User: The target is a GNAT-family acetyltransferase from Eubacteriales, possibly just one domain of it.
Target sequence: MNIERNGLTWEIFDSIRRYADMQIYEKTDIIEALKNTLYSVVIYDRKKPVAIGRIVGDGRIAFFIKDVVVHPDYRNKHVGTMVVNELLDYIESCCCENPYIGLMAMPHTEEFYEKFGFIARPTERYGAGMICLNRRKV
Starting nanobody: QVQLVETGGGLVQPGGSLRLSCTASGFTSGIFTMTWYRQAPGKQRELVAVIRLKRGYTNYTDSVRGRFTISRDNTKNMVYLQMNSLKPEDTAVYYCNVADGDSWGQGTQVTVSS

Backbone model:
Amino acid sequence: MNIERNGLTWEIFDSIRRYADMQIYEKTDIIEALKNTLYSVVIYDRKKPVAIGRIVGDGRIAFFIKDVVVHPDYRNKHVGTMVVNELLDYIESCCCENPYIGLMAMPHTEEFYEKFGFIARPTERYGAGMICLNRRKV
Amino acid sequence: QVQLVETGGGLVQPGGSLRLSCTASGFTSGIFTMTWYRQAPGKQRELVAVIRLKRGYTNYTDSVRGRFTISRDNTKNMVYLQMNSLKPEDTAVYYCNVADGDSWGQGTQVTVSS
Repeated sequence: MNIERNGLTWEIFDSIRRYADMQIYEKTDIIEALKNTLYSVVIYDRKKPVAIGRIVGDGRIAFFIKDVVVHPDYRNKHVGTMVVNELLDYIESCCCENPYIGLMAMPHTEEFYEKFGFIARPTERYGAGMICLNRRKV
Repeated sequence: QVQLVETGGGLVQPGGSLRLSCTASGFTSGIFTMTWYRQAPGKQRELVAVIRLKRGYTNYTDSVRGRFTISRDNTKNMVYLQMNSLKPEDTAVYYCNVADGDSWGQGTQVTVSS
């Protein structure tokens, strides 16, 4: 398999999320989001994109990992590990001494991320992660 | 296939210290992350400490931060967990693993009791 850095396009983003049955965004929103993406990874099996991941953040202090998506047929083939290792390697190449690195894990993926040293919150020192979902379509 | 061996556990009094060792063998690709976990009786396995091997970045769960230190021997594929100021709540079987690990080692028992 081959790794492409900073090569995530709206077509690949949209395609792989559809294969994984994830929420779909409009083309123009994807394009704008990718312009503001700090770093991205695409994993290829030959010419087929089979996994993606990206980072949003300031490039020094704060990094948020987004859109770690693996094509369903490539699950349990260590492809997700390749993505996360590449994203963390990038962060570690440019971060300050004590960076803030976070993500929101999908249900039942927490153990996968713990293998890389992510700590599920809440803890005694840190409160829960917080999200605000505004689904206005009803 | 990756084999994981944990050593260095034992019985110690509260406030004492232990140093655990982890070796990983049987891999065909590079190892990027090594992680210590622990599992107390009747509880889920929980993360304790992690080291990213390329640049040496570390992280710890809150309950051990400042007391435990994860480190790597620069000349060996060995990772250590130095455990200081041990408390009864640190009593557990300690395991190490890698991000691509499909199985667990036997672990090493740490018991903190007066």
Structures and outcomes alike are computed: each result is a predicted change in binding, and nothing here has been measured.

User: Numbering each chain straight through, the first candidate is K54->R. K54 sits in the binder's CDR2, where it packs against the target's D89 and forms a salt bridge with it. Tell me plainly whether the substitution is predicted to help or harm binding.

Model: Neither, really; predicted binding is about the same, so K54 stays. R54 keeps the salt bridge to D89, though Y57 nearby loses its packing on the target's C95. The likely reason for the tie is that one positive charge replaces another beside an acid.

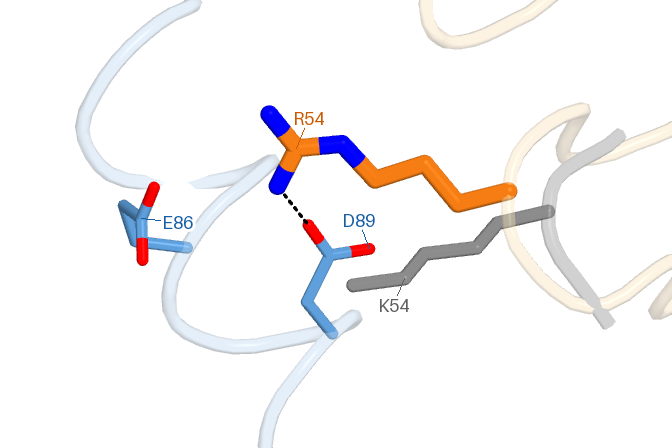
K54->R near the target's E86 and D89, with the old side chain in gray, the new one in orange and the target's residues in blue. The close-ups each come from a single predicted structure, whose polar contacts are dashed; the text counts only contacts that most of the models share.

User: Next is F32->S/R52->W. In CDR1, F32 packs on the target's N85. In CDR2, R52 hydrogen-bonds to N85, packs on L88 and E92, and pairs its charge with E92. Is this candidate predicted to bind less well than the running best?

Model: Yes, less well, so the running best is unchanged. The model doesn't settle on a trustworthy placement for either new residue. Tryptophan has no charge to offer E92, which may be part of the problem, but the two substitutions can't be separated.

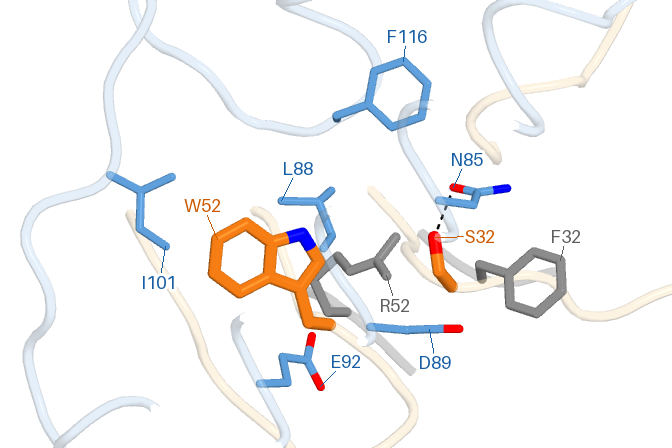
F32->S/R52->W, with the target's N85, L88, D89, E92, I101 and F116.

User: Now two CDR2 neighbors change together: R55->Y/Y57->R. R55 packs on the target's E92 and S93. Y57 packs on E92 and C95 and hydrogen-bonds to the backbone of E92. Judge the pair: does predicted binding drop?

Model: No, it climbs, and this candidate becomes the running best. Y55 now packs on D89, E92 and S93, while R57 packs on E92 and P99. N59 gains a hydrogen bond to the backbone of G117, though T33 loses its packing on F116 and D62 its packing on R125. Perhaps the broad tyrosine ring covers more of the helix while an arginine still sits near acidic E92; the credit belongs to the pair.

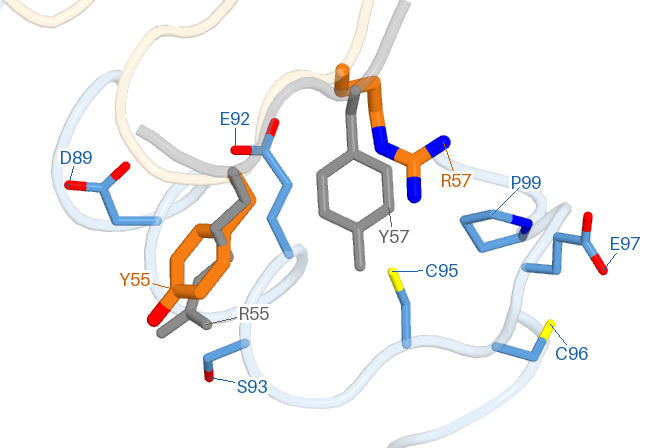
R55->Y/Y57->R, with the target's D89, E92, S93, C95, C96, E97 and P99.

User: T33->F/Y55->L comes next. T33, in CDR1, now hydrogen-bonds to the target's N85, and Y55 packs on D89, E92 and S93. Real talk, is this bad news for predicted binding?

Model: Yes, predicted binding suffers badly, and the running best stays. Neither new side chain gets a reliable placement. Phenylalanine can't replace threonine's hydrogen bond and leucine lacks tyrosine's ring, so either loss could contribute.

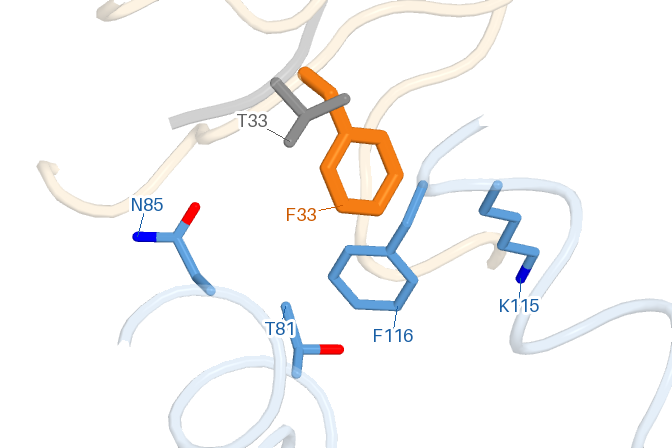
T33->F, with the target's T81, N85, K115 and F116.

User: What about T33->E alone, with the same hydrogen bond to the target's N85 at stake? Tell me plainly whether it is predicted to help or harm.

Model: It harms, by a large predicted margin, and T33 is kept. E33 has no dependable modelled position. Since this is a single substitution, the loss belongs to position 33; a larger, negatively charged side chain probably suits the spot less than small, neutral threonine.

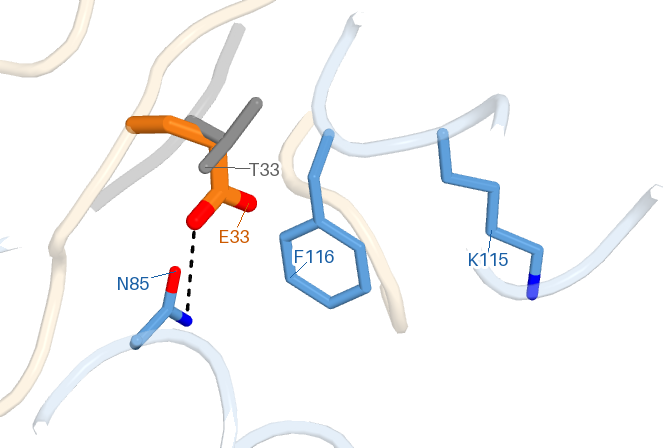
T33->E, with the target's N85, K115 and F116.

User: Then F32->Y/R52->H. F32 still packs on the target's N85. R52 hydrogen-bonds to N85's side chain and backbone, packs on L88 and E92, and forms salt bridges with D89 and E92. Is the candidate predicted to bind less well than the running best?

Model: Yes, far less well, and it is dropped. The model is unsure where both new residues go. Histidine is shorter than arginine and often uncharged, so it may serve the two acids poorly, though the tyrosine change isn't ruled out as a cause.

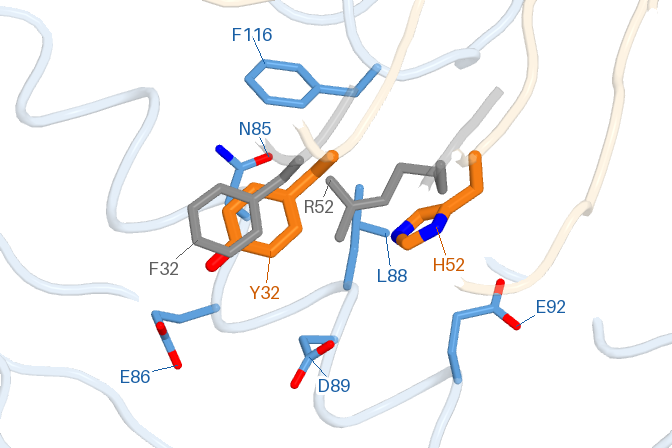
F32->Y/R52->H, with the target's N85, E86, L88, D89, E92 and F116.

User: Take Y55->L/D100->L. Y55 packs on the target's D89, E92 and S93. D100, in CDR3, packs on H78 and T81 and hydrogen-bonds to both. Judge it: does predicted binding drop?

Model: Yes, it drops steeply, and the running best holds its place. No clear pose emerges for either leucine. A greasy side chain can't make the hydrogen bonds D100 made, which is a plausible cost, but the loss at Y55 is mixed in with it.

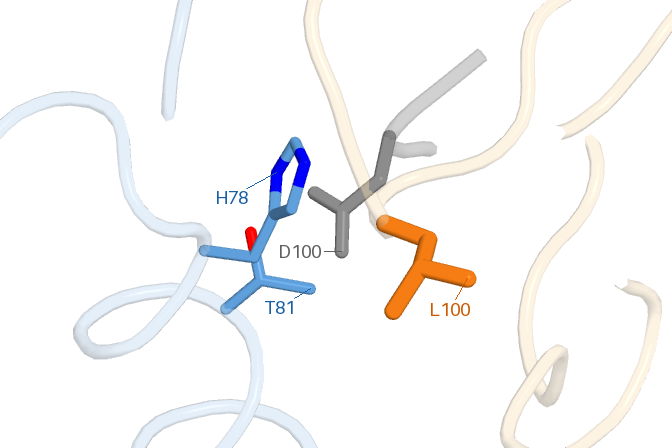
D100->L, with the target's H78 and T81.

User: D102->F is also in CDR3. D102 makes only slight contact with the target's H78. Real talk, is replacing it bad news for predicted binding?

Model: Yes, very bad news: predicted binding falls sharply, so D102 remains. F102 can't be placed with confidence. That is a big effect for so light a contact, and the contacts don't explain it; swapping a small acid for a bulky, uncharged ring may simply not be tolerated there.

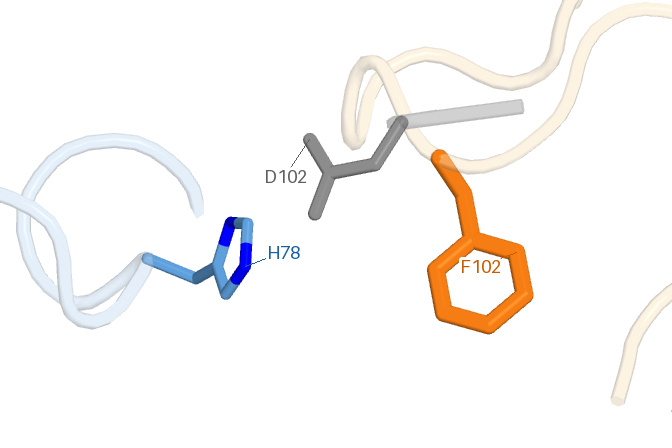
D102->F laid onto the earlier design's pose, with the target's H78.

User: Now R57->W/D100->K. R57 packs on the target's E92 and P99, and D100 has its hydrogen bonds and packing at H78 and T81. Tell me plainly: predicted to help or harm?

Model: It harms; predicted binding is lower and the running best stands. W57 still packs on E92 and P99, but K100 only grazes H78. T33, L47 and D62 pick up packing on F116, G117 and Y126, while N59 loses its hydrogen bond to G117's backbone. Losing the acid's hydrogen bonds is a likely factor, though the pair doesn't prove it.

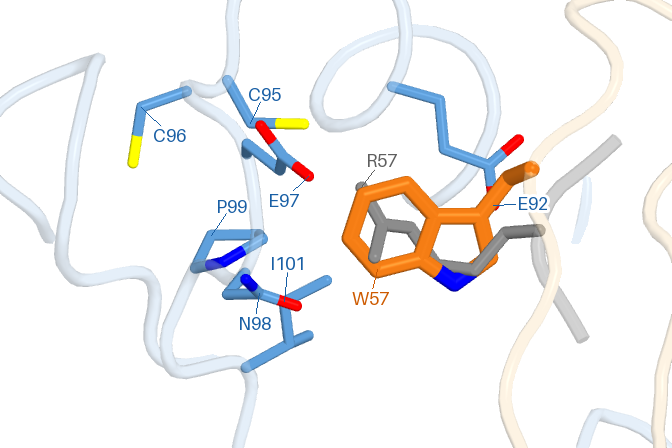
R57->W, with the target's E92, C95, C96, E97, N98, P99 and I101.

User: D100->G tests that position alone, removing the side chain that bonds to and packs on the target's H78 and T81. Is it predicted to bind less well than the running best?

Model: Yes, less well, so D100 is retained. G100 keeps a hydrogen bond from its own backbone to H78, but the contacts with T81 are gone. The aspartate side chain itself therefore seems to matter.

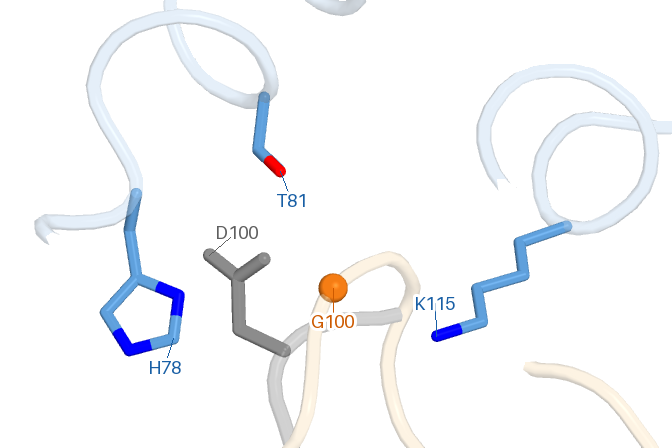
D100->G, with the target's H78, T81 and K115.

User: R52->H returns, this time as R52->H/R57->F. R52 holds N85, L88, D89 and E92 on the target; R57 packs on E92 and P99. Judge it: does predicted binding drop?

Model: Yes, it drops a long way, and neither substitution is carried forward. Both new residues lack a confident placement. Arginine's positive charge is lost at 57 and at least weakened at 52, beside acidic residues, which probably hurts; how much each position contributes is unknown.

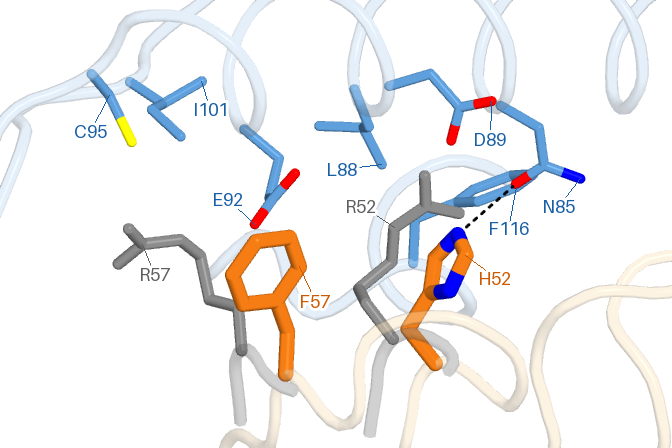
R52->H/R57->F, with the target's N85, L88, D89, E92, C95, I101 and F116.

User: T35->Q is in CDR1. In the running best, T35 hardly reaches the target's K115. Real talk, is this bad news for predicted binding?

Model: No, good news: predicted binding rises, and T35->Q joins the running best. Q35 hydrogen-bonds to the backbone of K115. The longer polar side chain probably reaches what threonine could not.

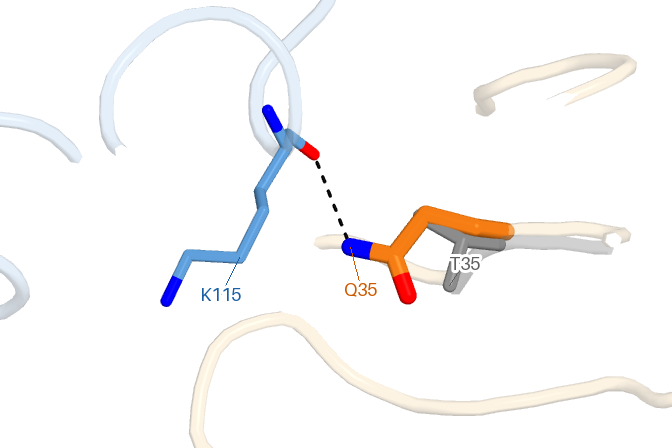
T35->Q, with the target's K115.

User: Position 100 again, now D100->S. The aspartate still packs on and hydrogen-bonds to the target's H78 and T81. Tell me plainly whether serine is predicted to help or harm.

Model: It harms, and by a lot in the prediction, so D100 stays. S100 has only a faint contact with H78. Serine is polar but shorter and uncharged, so polarity alone doesn't appear to be enough.

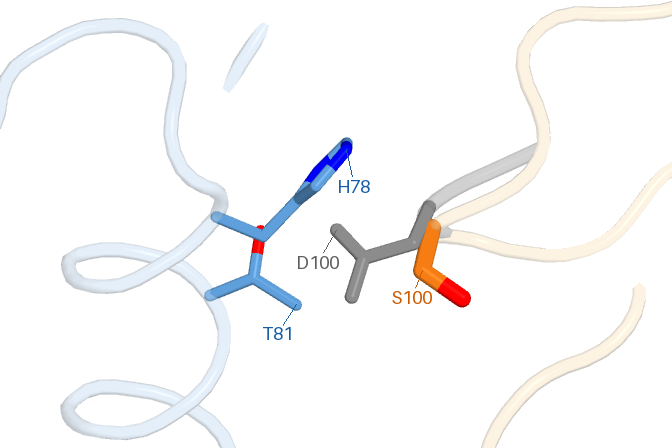
D100->S, with the target's H78 and T81.

User: F32->G strips away the CDR1 ring that packs on the target's N85. Is this candidate predicted to bind less well than the running best?

Model: No, it binds better in the prediction, and it becomes the running best. G32 scarcely meets N85, while K54 regains packing on D89. A greasy ring against a polar asparagine was perhaps worth little, but the contacts only partly account for the gain.

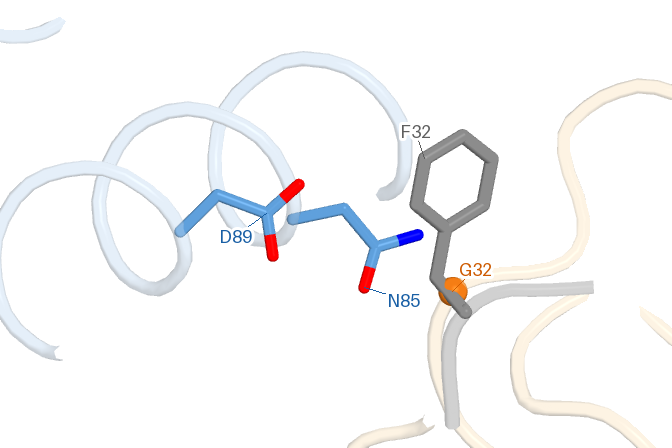
F32->G, with the target's N85 and D89.

User: And T33->S/Y55->R? T33 hydrogen-bonds to the target's N85 and packs on F116; Y55 packs on D89, E92 and S93. Judge the pair: does predicted binding drop?

Model: Yes, it drops heavily, and the running best survives. S33 makes only light contact with K115 and F116, losing the N85 bond. R55 keeps E92 and S93 but not D89, and K54 loses D89 too. Q35 gains packing on K115. Positive charge near these acids evidently doesn't make up for the losses, whichever substitution weighs more.

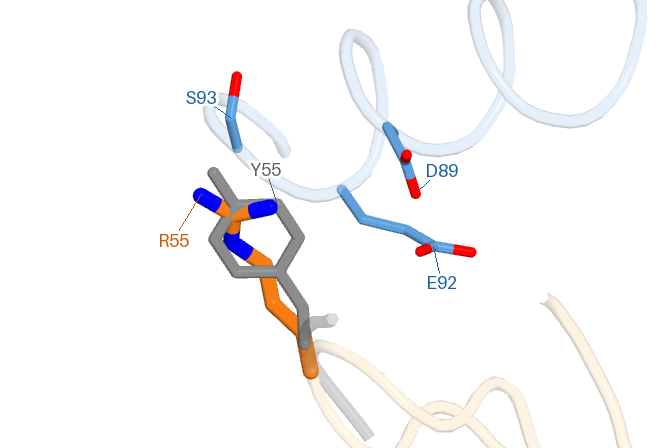
Y55->R, with the target's D89, E92 and S93.

User: So which design is the overall best?

Model: The running best after F32->G. It carries F32->G, T35->Q, R55->Y and Y57->R, and its predicted binding is far better than the starting design's.
Final sequence: QVQLVETGGGLVQPGGSLRLSCTASGFTSGIGTMQWYRQAPGKQRELVAVIRLKYGRTNYTDSVRGRFTISRDNTKNMVYLQMNSLKPEDTAVYYCNVADGDSWGQGTQVTVSS

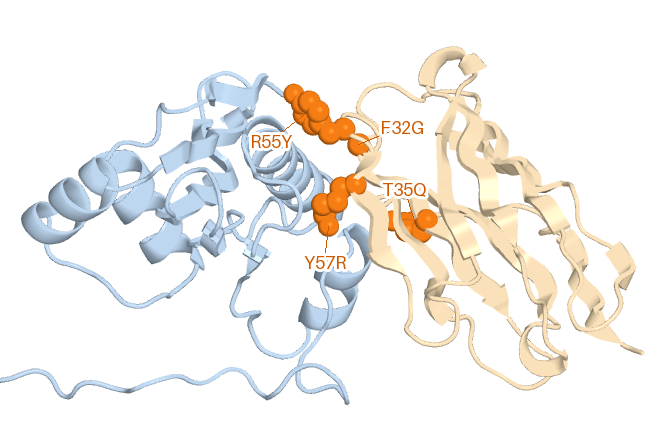
The whole final complex, target in pale blue and binder in pale orange, with the side chains that differ from the start as orange spheres.

User: What does this target want from a binder?

Model: The predictions favor positive charge facing the acidic helix residues D89 and E92. Keep arginine at 52; tryptophan and histidine there came only in losing pairs. Lysine or arginine serves at 54. Arginine looks suitable at 57, though it was never tested alone.

At 55, they favor tyrosine's broad ring. Leucine and arginine both appeared in losing candidates, always with a partner.

In CDR1, keep threonine at 33: glutamate fails there by itself, while phenylalanine and serine fail in company. Position 35 wants a polar side chain long enough to reach K115's backbone, as glutamine does. Position 32 needs no large ring, and glycine is favored.

In CDR3, keep aspartate at 100, facing H78 and T81: glycine and serine each lower predicted binding on their own. Keep the acid at 102 as well, and avoid a bulky aromatic there.